Substitutions in a minibinder against a Herpetosiphonaceae alkyl hydroperoxide reductase family protein

The target is the alkyl hydroperoxide reductase/thiol specific antioxidant/Mal allergen protein from Herpetosiphonaceae.

Target sequence: MQTLQAGTIVPNFTLQTAMGERFSRSDLRGKAALVIVFLPAYDGLNPTYLANLSTAVQRWSHEQKAVVISAEALPPTEGLIVLRDPEAKVMAQFLGEGKGGWFITDRYGELYAQGQALSTADLPKPMSLSEWLEYVNMRCSG

Starting minibinder of 64 residues, the first template: NERHRRMLRRLARALIAQHRAEGNKVTYHAEDGRLYITATNPAGESQIFQIEPFDEEDFDLDAQ

Folding the sequences together gives this model.
Amino acid sequence: MQTLQAGTIVPNFTLQTAMGERFSRSDLRGKAALVIVFLPAYDGLNPTYLANLSTAVQRWSHEQKAVVISAEALPPTEGLIVLRDPEAKVMAQFLGEGKGGWFITDRYGELYAQGQALSTADLPKPMSLSEWLEYVNMRCSG
Amino acid sequence: NERHRRMLRRLARALIAQHRAEGNKVTYHAEDGRLYITATNPAGESQIFQIEPFDEEDFDLDAQ
């Protein structure tokens, strides 16, 4: 099992949406704190999780973004940056041999929290992700 | 500073509570300024969570 080191900047990556649009983490550097979610393999709960996350994101400021990464192509979801990692190369940079996980960063990519997820049910509820971003905002304003 | 620690404790407790409600055995420890939480399912598979930075001296996640 592999985790990123404390107090580090998470890896940069460039991936595409299902529509072929490119996105790099560095595009948001200095602009938004991030929730980065690597979806575990499909387990029937992925669509509901994404819908609930999309709902939570509606309450976020423009300085907070959710990036969802999957080996499978997923449909565009309102409010979410949904990216495909078909060979799981970016997931391996973050998680090693892990199957899924989540990462909370500030505007510059500094890691505040991370966790593994064996299934979609193991991911933090979207409301908890919202609260993690509030924590990051509080740390940056102090 | 204490408000940050209070919020962090609440977030960590929410993770622990979520996994215990799913039937997982949850343990935790602090090391090198980080909180590590391990959730183990009934099949014996573990998930590790890491929260940073963390001040271990003032933190009891199982206190009521």
């Amino acid at each position: 099992m592999q985790t990123l080191q404390a107090g580090t900047i998470v890896p940069n990556f460039t991936l595409q949406t299902a529509m072929g649009e490119r996105f790099s983490r560095s595009d948001l550097r200095g602009k938004a704190a991030l929730v980065i979610v690597f979806l575990p393999a499909y387990d029937g709960l992925n669509p509901t999780y994404l819908a609930n996350l999309s709902t939570a994101v509606q309450r976020w400021s423009h300085e907070q973004k959710a990036v969802v990464i999957s080996a499978e192509a997923l449909p565009p979801t309102e409010g979410l940056i949904v990216l495909r990692d078909p060979e799981a190369k970016v997931m391996a940079q973050f998680l090693g041999e892990g199957k899924g996980g989540w990462f909370i960063t500030d505007r510059y990519g500094e890691l505040y929290a991370q966790g593994q997820a064996l299934s979609t049910a193991d991911l933090p509820k979207p409301m908890s992700l919202s609260e993690w971003l509030e924590y990051v905002n509080m740390r940056c304003s102090g | 500073n204490e408000r940050h620690r209070r919020m962090l404790r609440r977030l960590a407790r929410a993770l622990i509570a979520q996994h215990r409600a799913e039937g997982n055995k949850v343990t935790y420890h602090a090391e090198d300024g980080r909180l590590y939480i391990t959730a183990t399912n009934p099949a014996g598979e573990s998930q590790i969570f890491q929260i940073e930075p963390f001040d271990e001296e003032d933190f009891d996640l199982d206190a009521q």

All structures and binding effects described here are model predictions, and experiments might show something different.

The first mutant carries Leu11Lys, in the binder's first helix, where the leucine rests against target Glu131, Trp132 and Tyr135. It ranks far lower than the template. No reliable binding arrangement emerges, probably because a charged side chain is costly to bury against the aromatic rings.

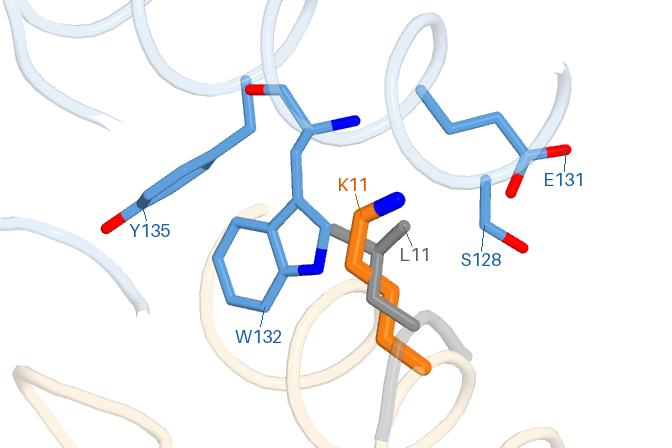
Leu11Lys beside target Glu131, Trp132 and Tyr135, with the old side chain in gray, the new one in orange and target residues in blue. These views use one predicted model apiece and draw its polar contacts as dashes; the text counts only contacts that most of the models share.

Met7Trp and Leu8Met alter the same helix. Binder Met7 touches target Glu131, Glu134, Tyr135 and Met138, and binder Leu8 touches target Trp132 and Tyr135. The ranking is essentially unchanged. The tryptophan keeps the contacts with Tyr135 and Met138 and hydrogen-bonds to the Glu131 backbone, while the new methionine inherits the leucine's partners. Similar nonpolar coverage may explain the tie, and neither substitution is kept.

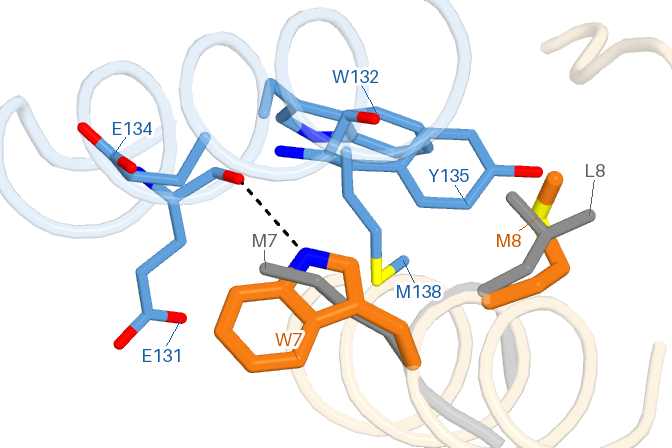
Met7Trp and Leu8Met with target Glu131, Trp132, Tyr135 and Met138.

Leu11Val shortens the binder side chain that meets target Glu131, Trp132 and Tyr135. This substitution is predicted to diminish binding. Valine no longer reaches Tyr135, which suggests that the position needs length as well as nonpolar character.

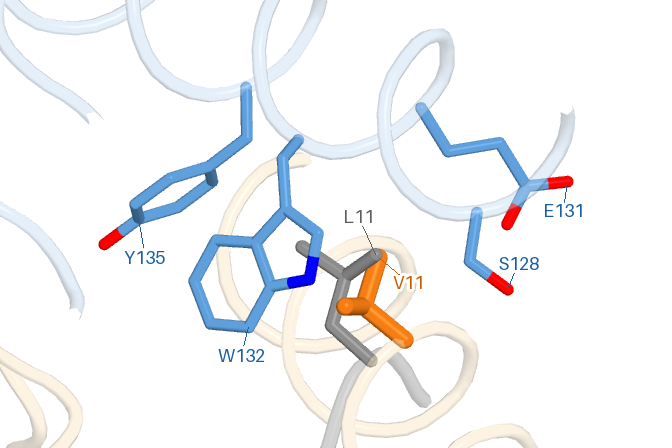
Leu11Val with target Ser128, Glu131, Trp132 and Tyr135.

Leu8Phe and Leu11Gln together replace both binder leucines lying on target Trp132 and Tyr135. The mutant ranks far lower, and it cannot be placed on the target with confidence. Crowding by the ring or burial of the polar amide could be responsible, but this pair does not separate them.

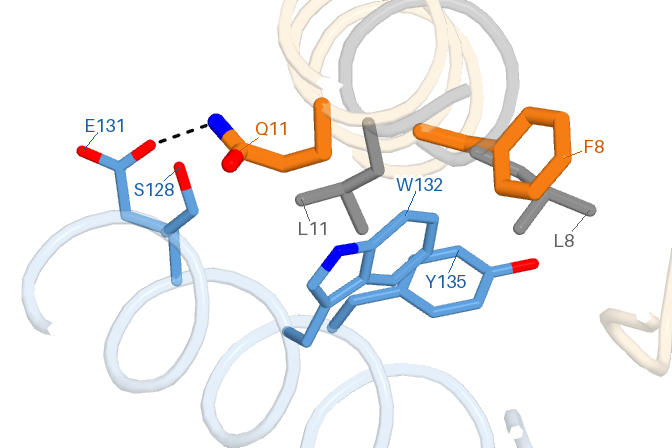
Leu8Phe and Leu11Gln near target Glu131, Trp132 and Tyr135.

Leu11Asp is combined with Gln47Trp. The leucine contacts target Glu131, Trp132 and Tyr135. Gln47, in the binder's third strand, lies against target Gln116, Ala117, Leu118 and Asp122, hydrogen-bonding to Asp122 and the Leu118 backbone. The pair ranks lower. The binder shifts, with the aspartate hydrogen-bonded to Trp132 and the new tryptophan touching only Leu118. Lost packing at either site may contribute.

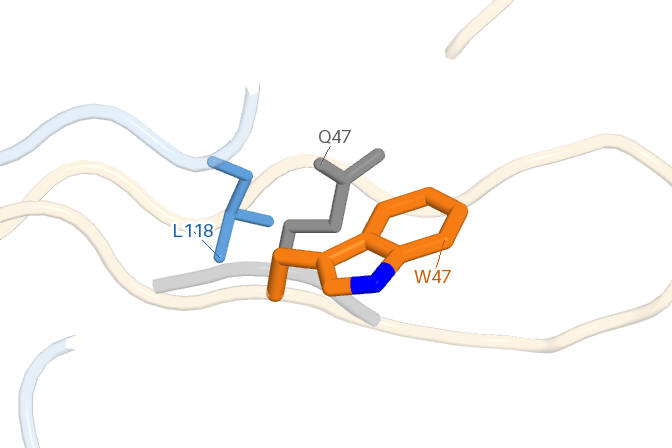
Gln47Trp beside target Leu118, with the old binder superimposed on the new pose.

The next mutant joins Leu8Pro, at the helix contact with target Trp132 and Tyr135, to Arg34Tyr, where the binder's second strand touches target Ala6. These substitutions are predicted to diminish binding greatly, and no dependable complex is modelled. Proline lacks the backbone hydrogen needed within a helix and is the likelier cause, although its effect is not isolated.

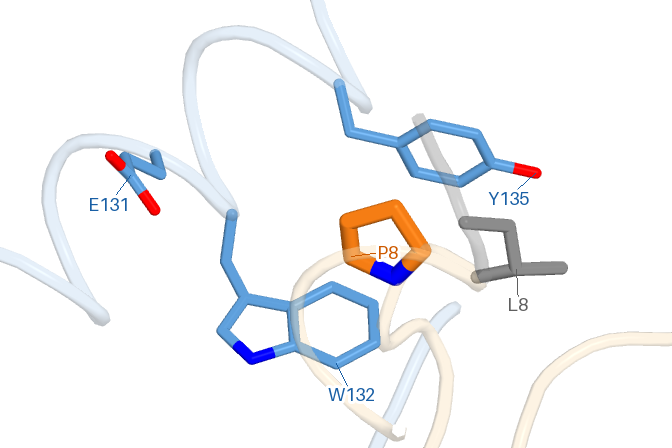
Leu8Pro near target Glu131, Trp132 and Tyr135, with the mutant superimposed on the earlier design's pose.

Leu15Thr changes a residue further along the binder helix, in contact with target Trp102. It ranks lower than the template. Threonine makes no consistent contact with the target, presumably because it is too short to reach the indole ring.

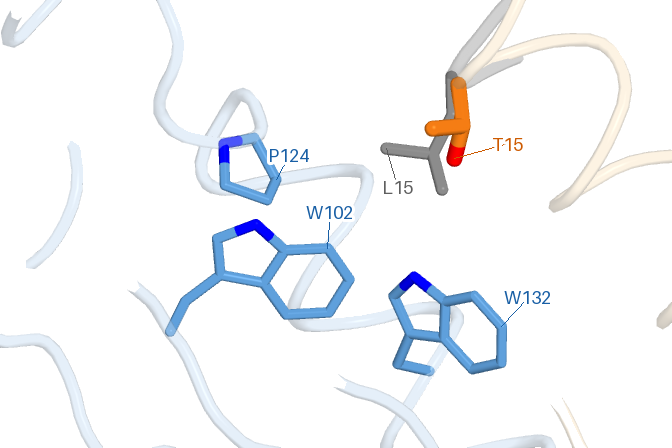
Leu15Thr with target Trp102, Pro124 and Trp132.

Arg3Tyr and Gln47Tyr replace a helix residue touching target Met138 and the strand residue lying along target Gln116 to Leu118 and Asp122. Predicted binding stays about level, and the template is retained. Binder Tyr3 still meets Met138, while binder Tyr47 touches Gln116, Leu118 and Asp122 and preserves the hydrogen bond to Asp122. The tyrosines appear to reproduce much of what they replace.

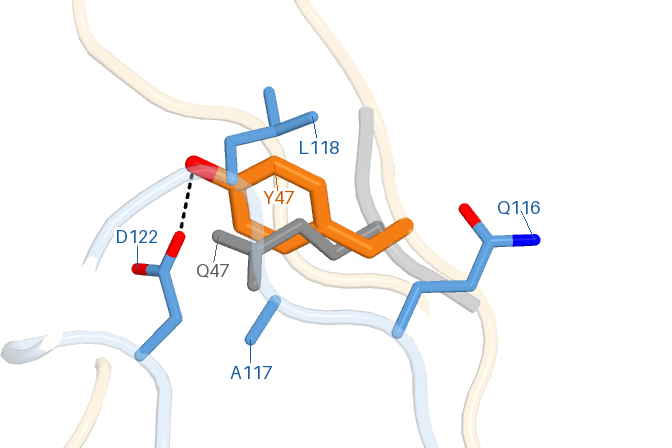
Gln47Tyr with target Gln116, Ala117, Leu118 and Asp122.

Phe49Tyr adds a hydroxyl to a ring in the binder's third strand that sits against target Trp102 and Gly115. The result ranks far lower. The binder moves, bringing the tyrosine against target Trp102, Ala113 and Trp132, while binder Leu8 and Leu15 lose their tryptophan contacts. The hydroxyl probably fits poorly in this nonpolar patch, and accommodating it may displace the helix.

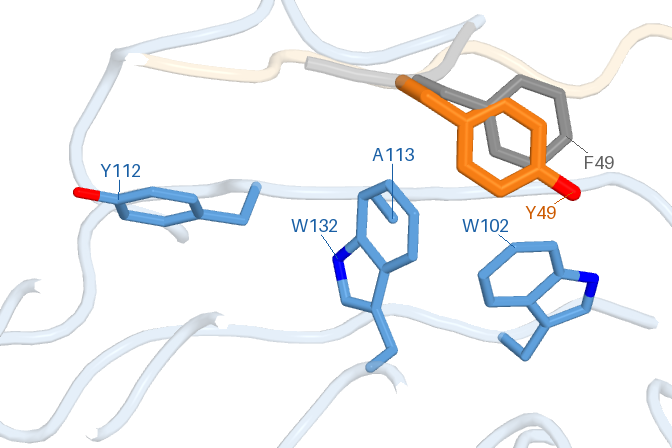
Phe49Tyr among target Trp102, Ala113 and Trp132, with the old binder overlaid on the new pose.

In the same strand, Ile51Pro replaces a side chain that contacts target Trp132. The mutant ranks about even with the template and is not adopted. Proline instead touches target Tyr112 in a shifted complex, where binder Gln47 loses its hydrogen bond to target Asp122 and binder Ser46 gains one to the backbone of target Gln116. Such gains and losses may cancel.

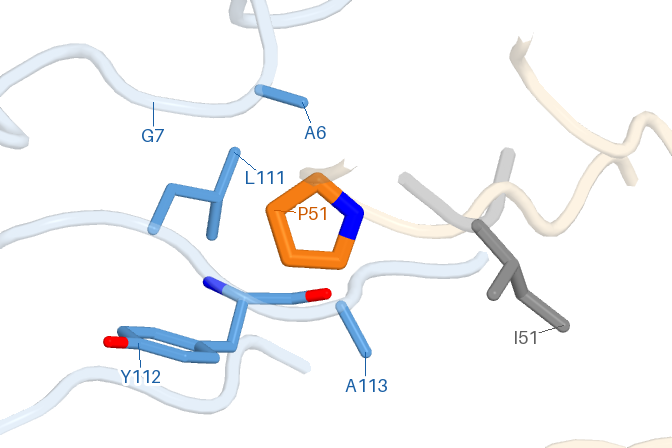
Ile51Pro near target Leu111, Tyr112 and Ala113, with the old binder overlaid on the new pose.

Leu15Phe and Gln18Thr both fall in the binder helix, where the leucine meets target Trp102 and the glutamine hydrogen-bonds to the backbone of target Ala121 and Leu123. Together they rank far lower, leaving the binder's placement uncertain. Phenylalanine may be too bulky, threonine may be too short for those hydrogen bonds, or both.

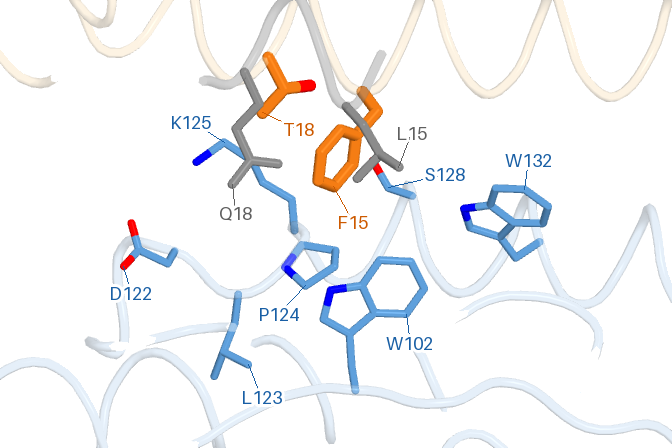
Leu15Phe and Gln18Thr with target Trp102, Leu123, Pro124 and Trp132.

Leu15Val puts a smaller nonpolar residue at the binder's contact with target Trp102. The change is predicted to diminish binding. Like threonine, valine has no lasting contact with the target, so insufficient reach explains the two results better than polarity does. Both also branch near the backbone, which generally suits helices poorly.

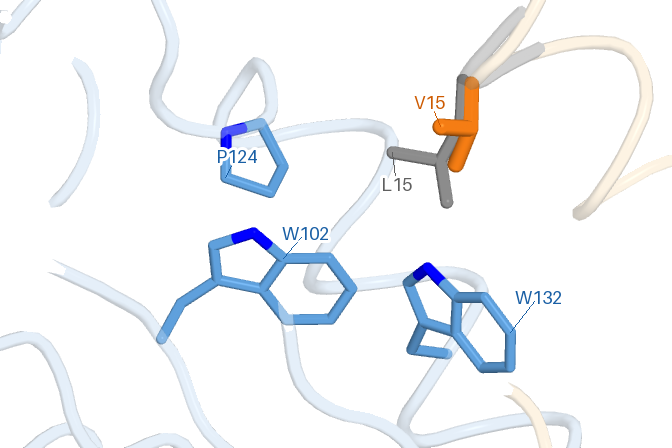
Leu15Val with target Trp102, Pro124 and Trp132.

Gln47Val removes the binder amide that hydrogen-bonds to target Asp122 and the backbone of target Leu118. This mutant ranks far higher and becomes the template. Valine gives up those bonds yet still fits against target Gln116, Ala117, Leu118 and Asp122, and binder Leu15 now also reaches target Pro124. Valine favors strand conformations and sheds water more easily than an amide, which may outweigh the lost bonds.

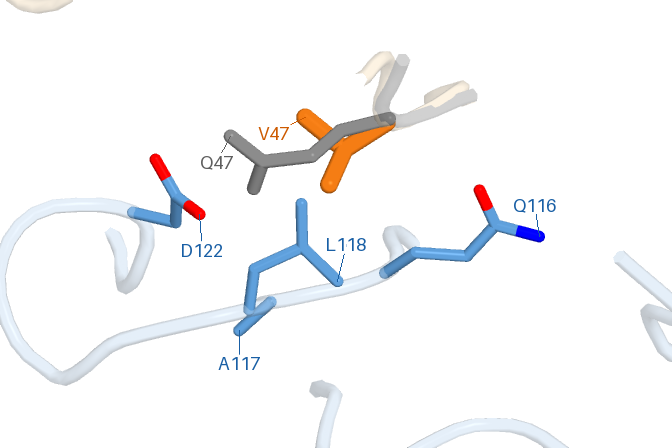
Gln47Val with target Gln116, Ala117, Leu118 and Asp122.

Met7Leu and Arg34Ile are made on the Val47 template, in which the methionine touches target Glu134, Tyr135 and Met138 and the arginine touches target Ala6. The combination ranks lower. Isoleucine maintains the Ala6 contact, but leucine loses Met138. Reduced coverage of the target helix is a plausible cause, though removing the arginine could also matter.

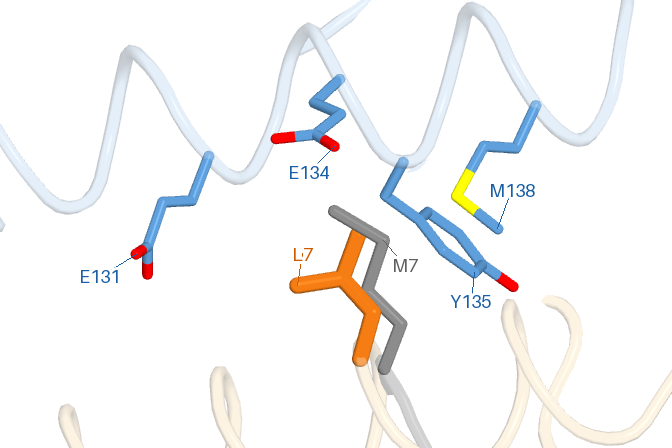
Met7Leu beside target Glu134, Tyr135 and Met138.

Phe49Ile and Gln50Met alter neighbors in the binder's third strand. The phenylalanine contacts target Trp102 and Gly115, while the glutamine hydrogen-bonds to target Thr3 and lies against target Gln114, pairing with its backbone. The substitutions are predicted to boost binding, and both join Val47 in the template. Isoleucine retains Trp102, methionine retains the Gln114 interactions without the Thr3 bond, and binder Leu15 gains target Trp132. A smaller residue at position 49 may let the helix settle closer, but neither substitution can be credited alone.

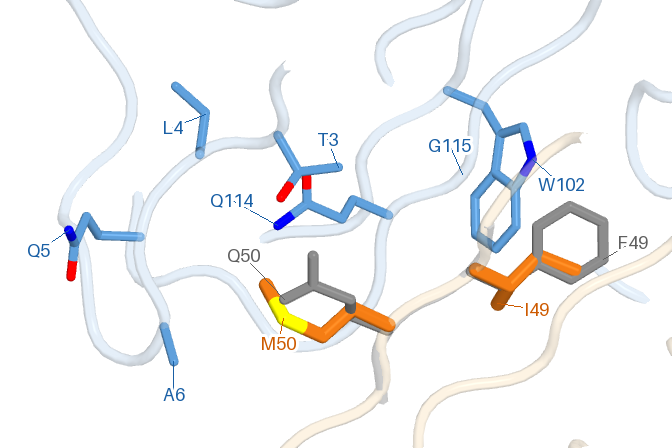
Phe49Ile and Gln50Met with target Thr3, Trp102, Gln114 and Gly115.

Glu52Phe lies at the end of that strand, where the glutamate touches target Ala6, hydrogen-bonds to the backbone of target Gly7 and pairs backbone to backbone with target Tyr112. It ranks far lower than the updated template. Phenylalanine only grazes target Tyr112 and Ala113, and the binder shifts so that its His4 and Met7 leave target Met138. Loss of the strand pairing at this position may underlie the drop.

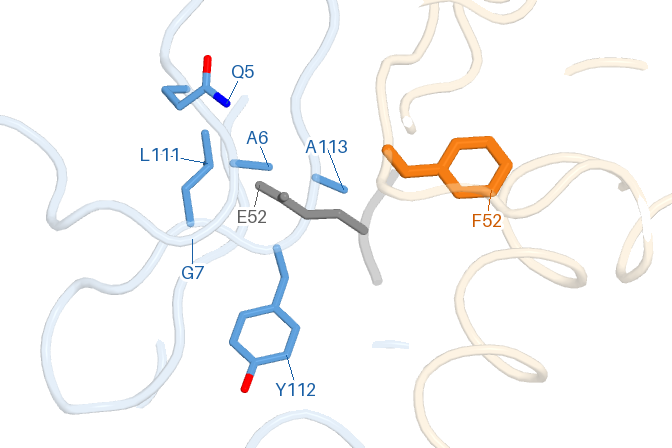
Glu52Phe near target Ala6, Gly7, Tyr112 and Ala113.

Glu52Trp replaces the same binder glutamate, next to target Ala6, Gly7 and Tyr112, with a larger ring. The ranking hardly moves, and the template keeps its glutamate. Tryptophan lies against Ala6 and Gly7 with the backbone bond to Tyr112 intact. That pairing thus seems more important than the charge, although the contacts do not explain why only phenylalanine disrupts it.

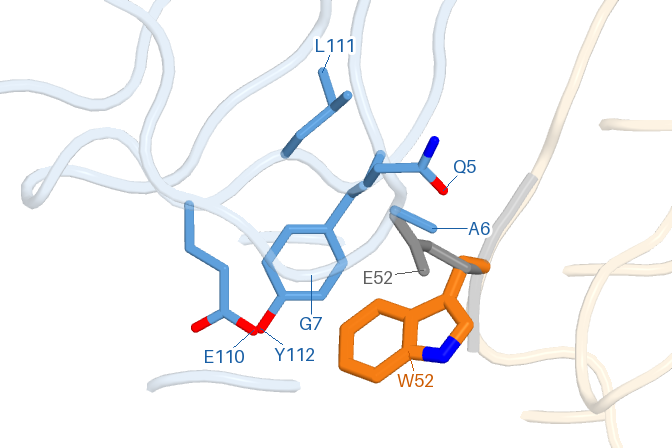
Glu52Trp near target Ala6, Gly7 and Tyr112.

Leu11Gln is now made alone, at the binder's contact with target Glu131, Trp132 and Tyr135. It is predicted to diminish binding. Glutamine touches target Ser128 and Trp132 and hydrogen-bonds to Glu131, but loses Tyr135. In keeping with the other substitutions here, a polar bond seems a poor exchange for leucine's packing across the aromatic rings.

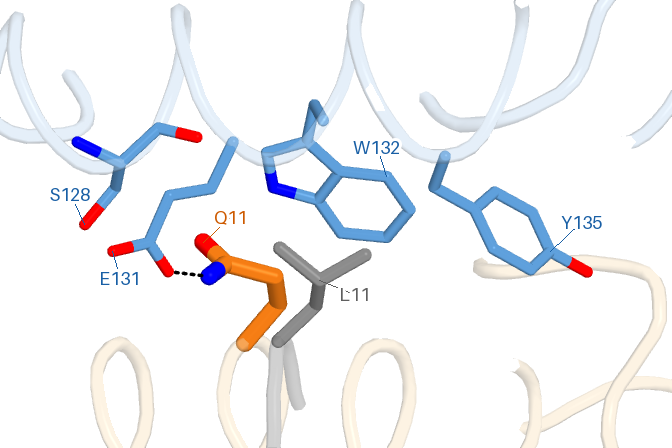
Leu11Gln with target Ser128, Glu131, Trp132 and Tyr135.

The best design overall carries Gln47Val, Phe49Ile and Gln50Met. It ranks far higher than the starting minibinder, and its interface is predicted with confidence.

Final sequence: NERHRRMLRRLARALIAQHRAEGNKVTYHAEDGRLYITATNPAGESVIIMIEPFDEEDFDLDAQ

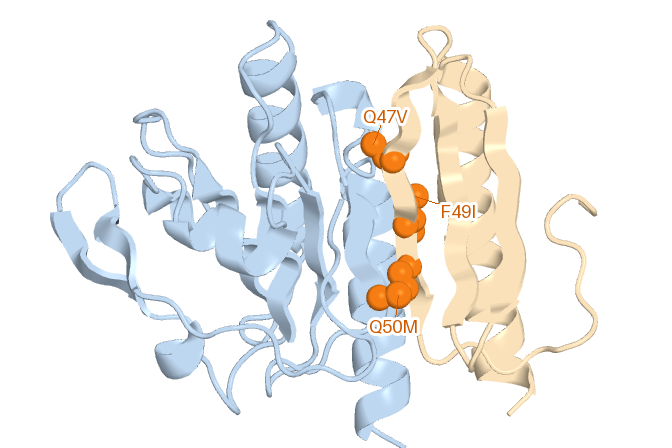
The whole final complex, with the target in pale blue, the binder in pale orange and the side chains from Gln47Val, Phe49Ile and Gln50Met as orange spheres.

The predictions favor a binder whose helix covers target Trp102, Trp132, Tyr135 and Met138 with nonpolar side chains of the right length. Leucine is preferred at binder positions 11 and 15. Binder Met7 and Leu8 extend this surface and tolerate joint replacement by tryptophan and methionine, while binder Gln18 supplies hydrogen bonds to the backbone of target Ala121, Leu123 and Lys125.

Alongside the helix, the favored binder pairs its third strand with the backbone of target Tyr112, Gln114 and Gln116. Compact, nonpolar valine at binder position 47 gives the clearest predicted gain, and isoleucine at 49 together with methionine at 50 adds to it. Position 52 accepts glutamate or tryptophan, both of which preserve the pairing. The predictions disfavor charged, polar or shorter residues at binder position 11, short residues at 15, tyrosine at 49 and phenylalanine at 52. Proline within the helix is probably also best avoided, although that evidence comes from a paired substitution.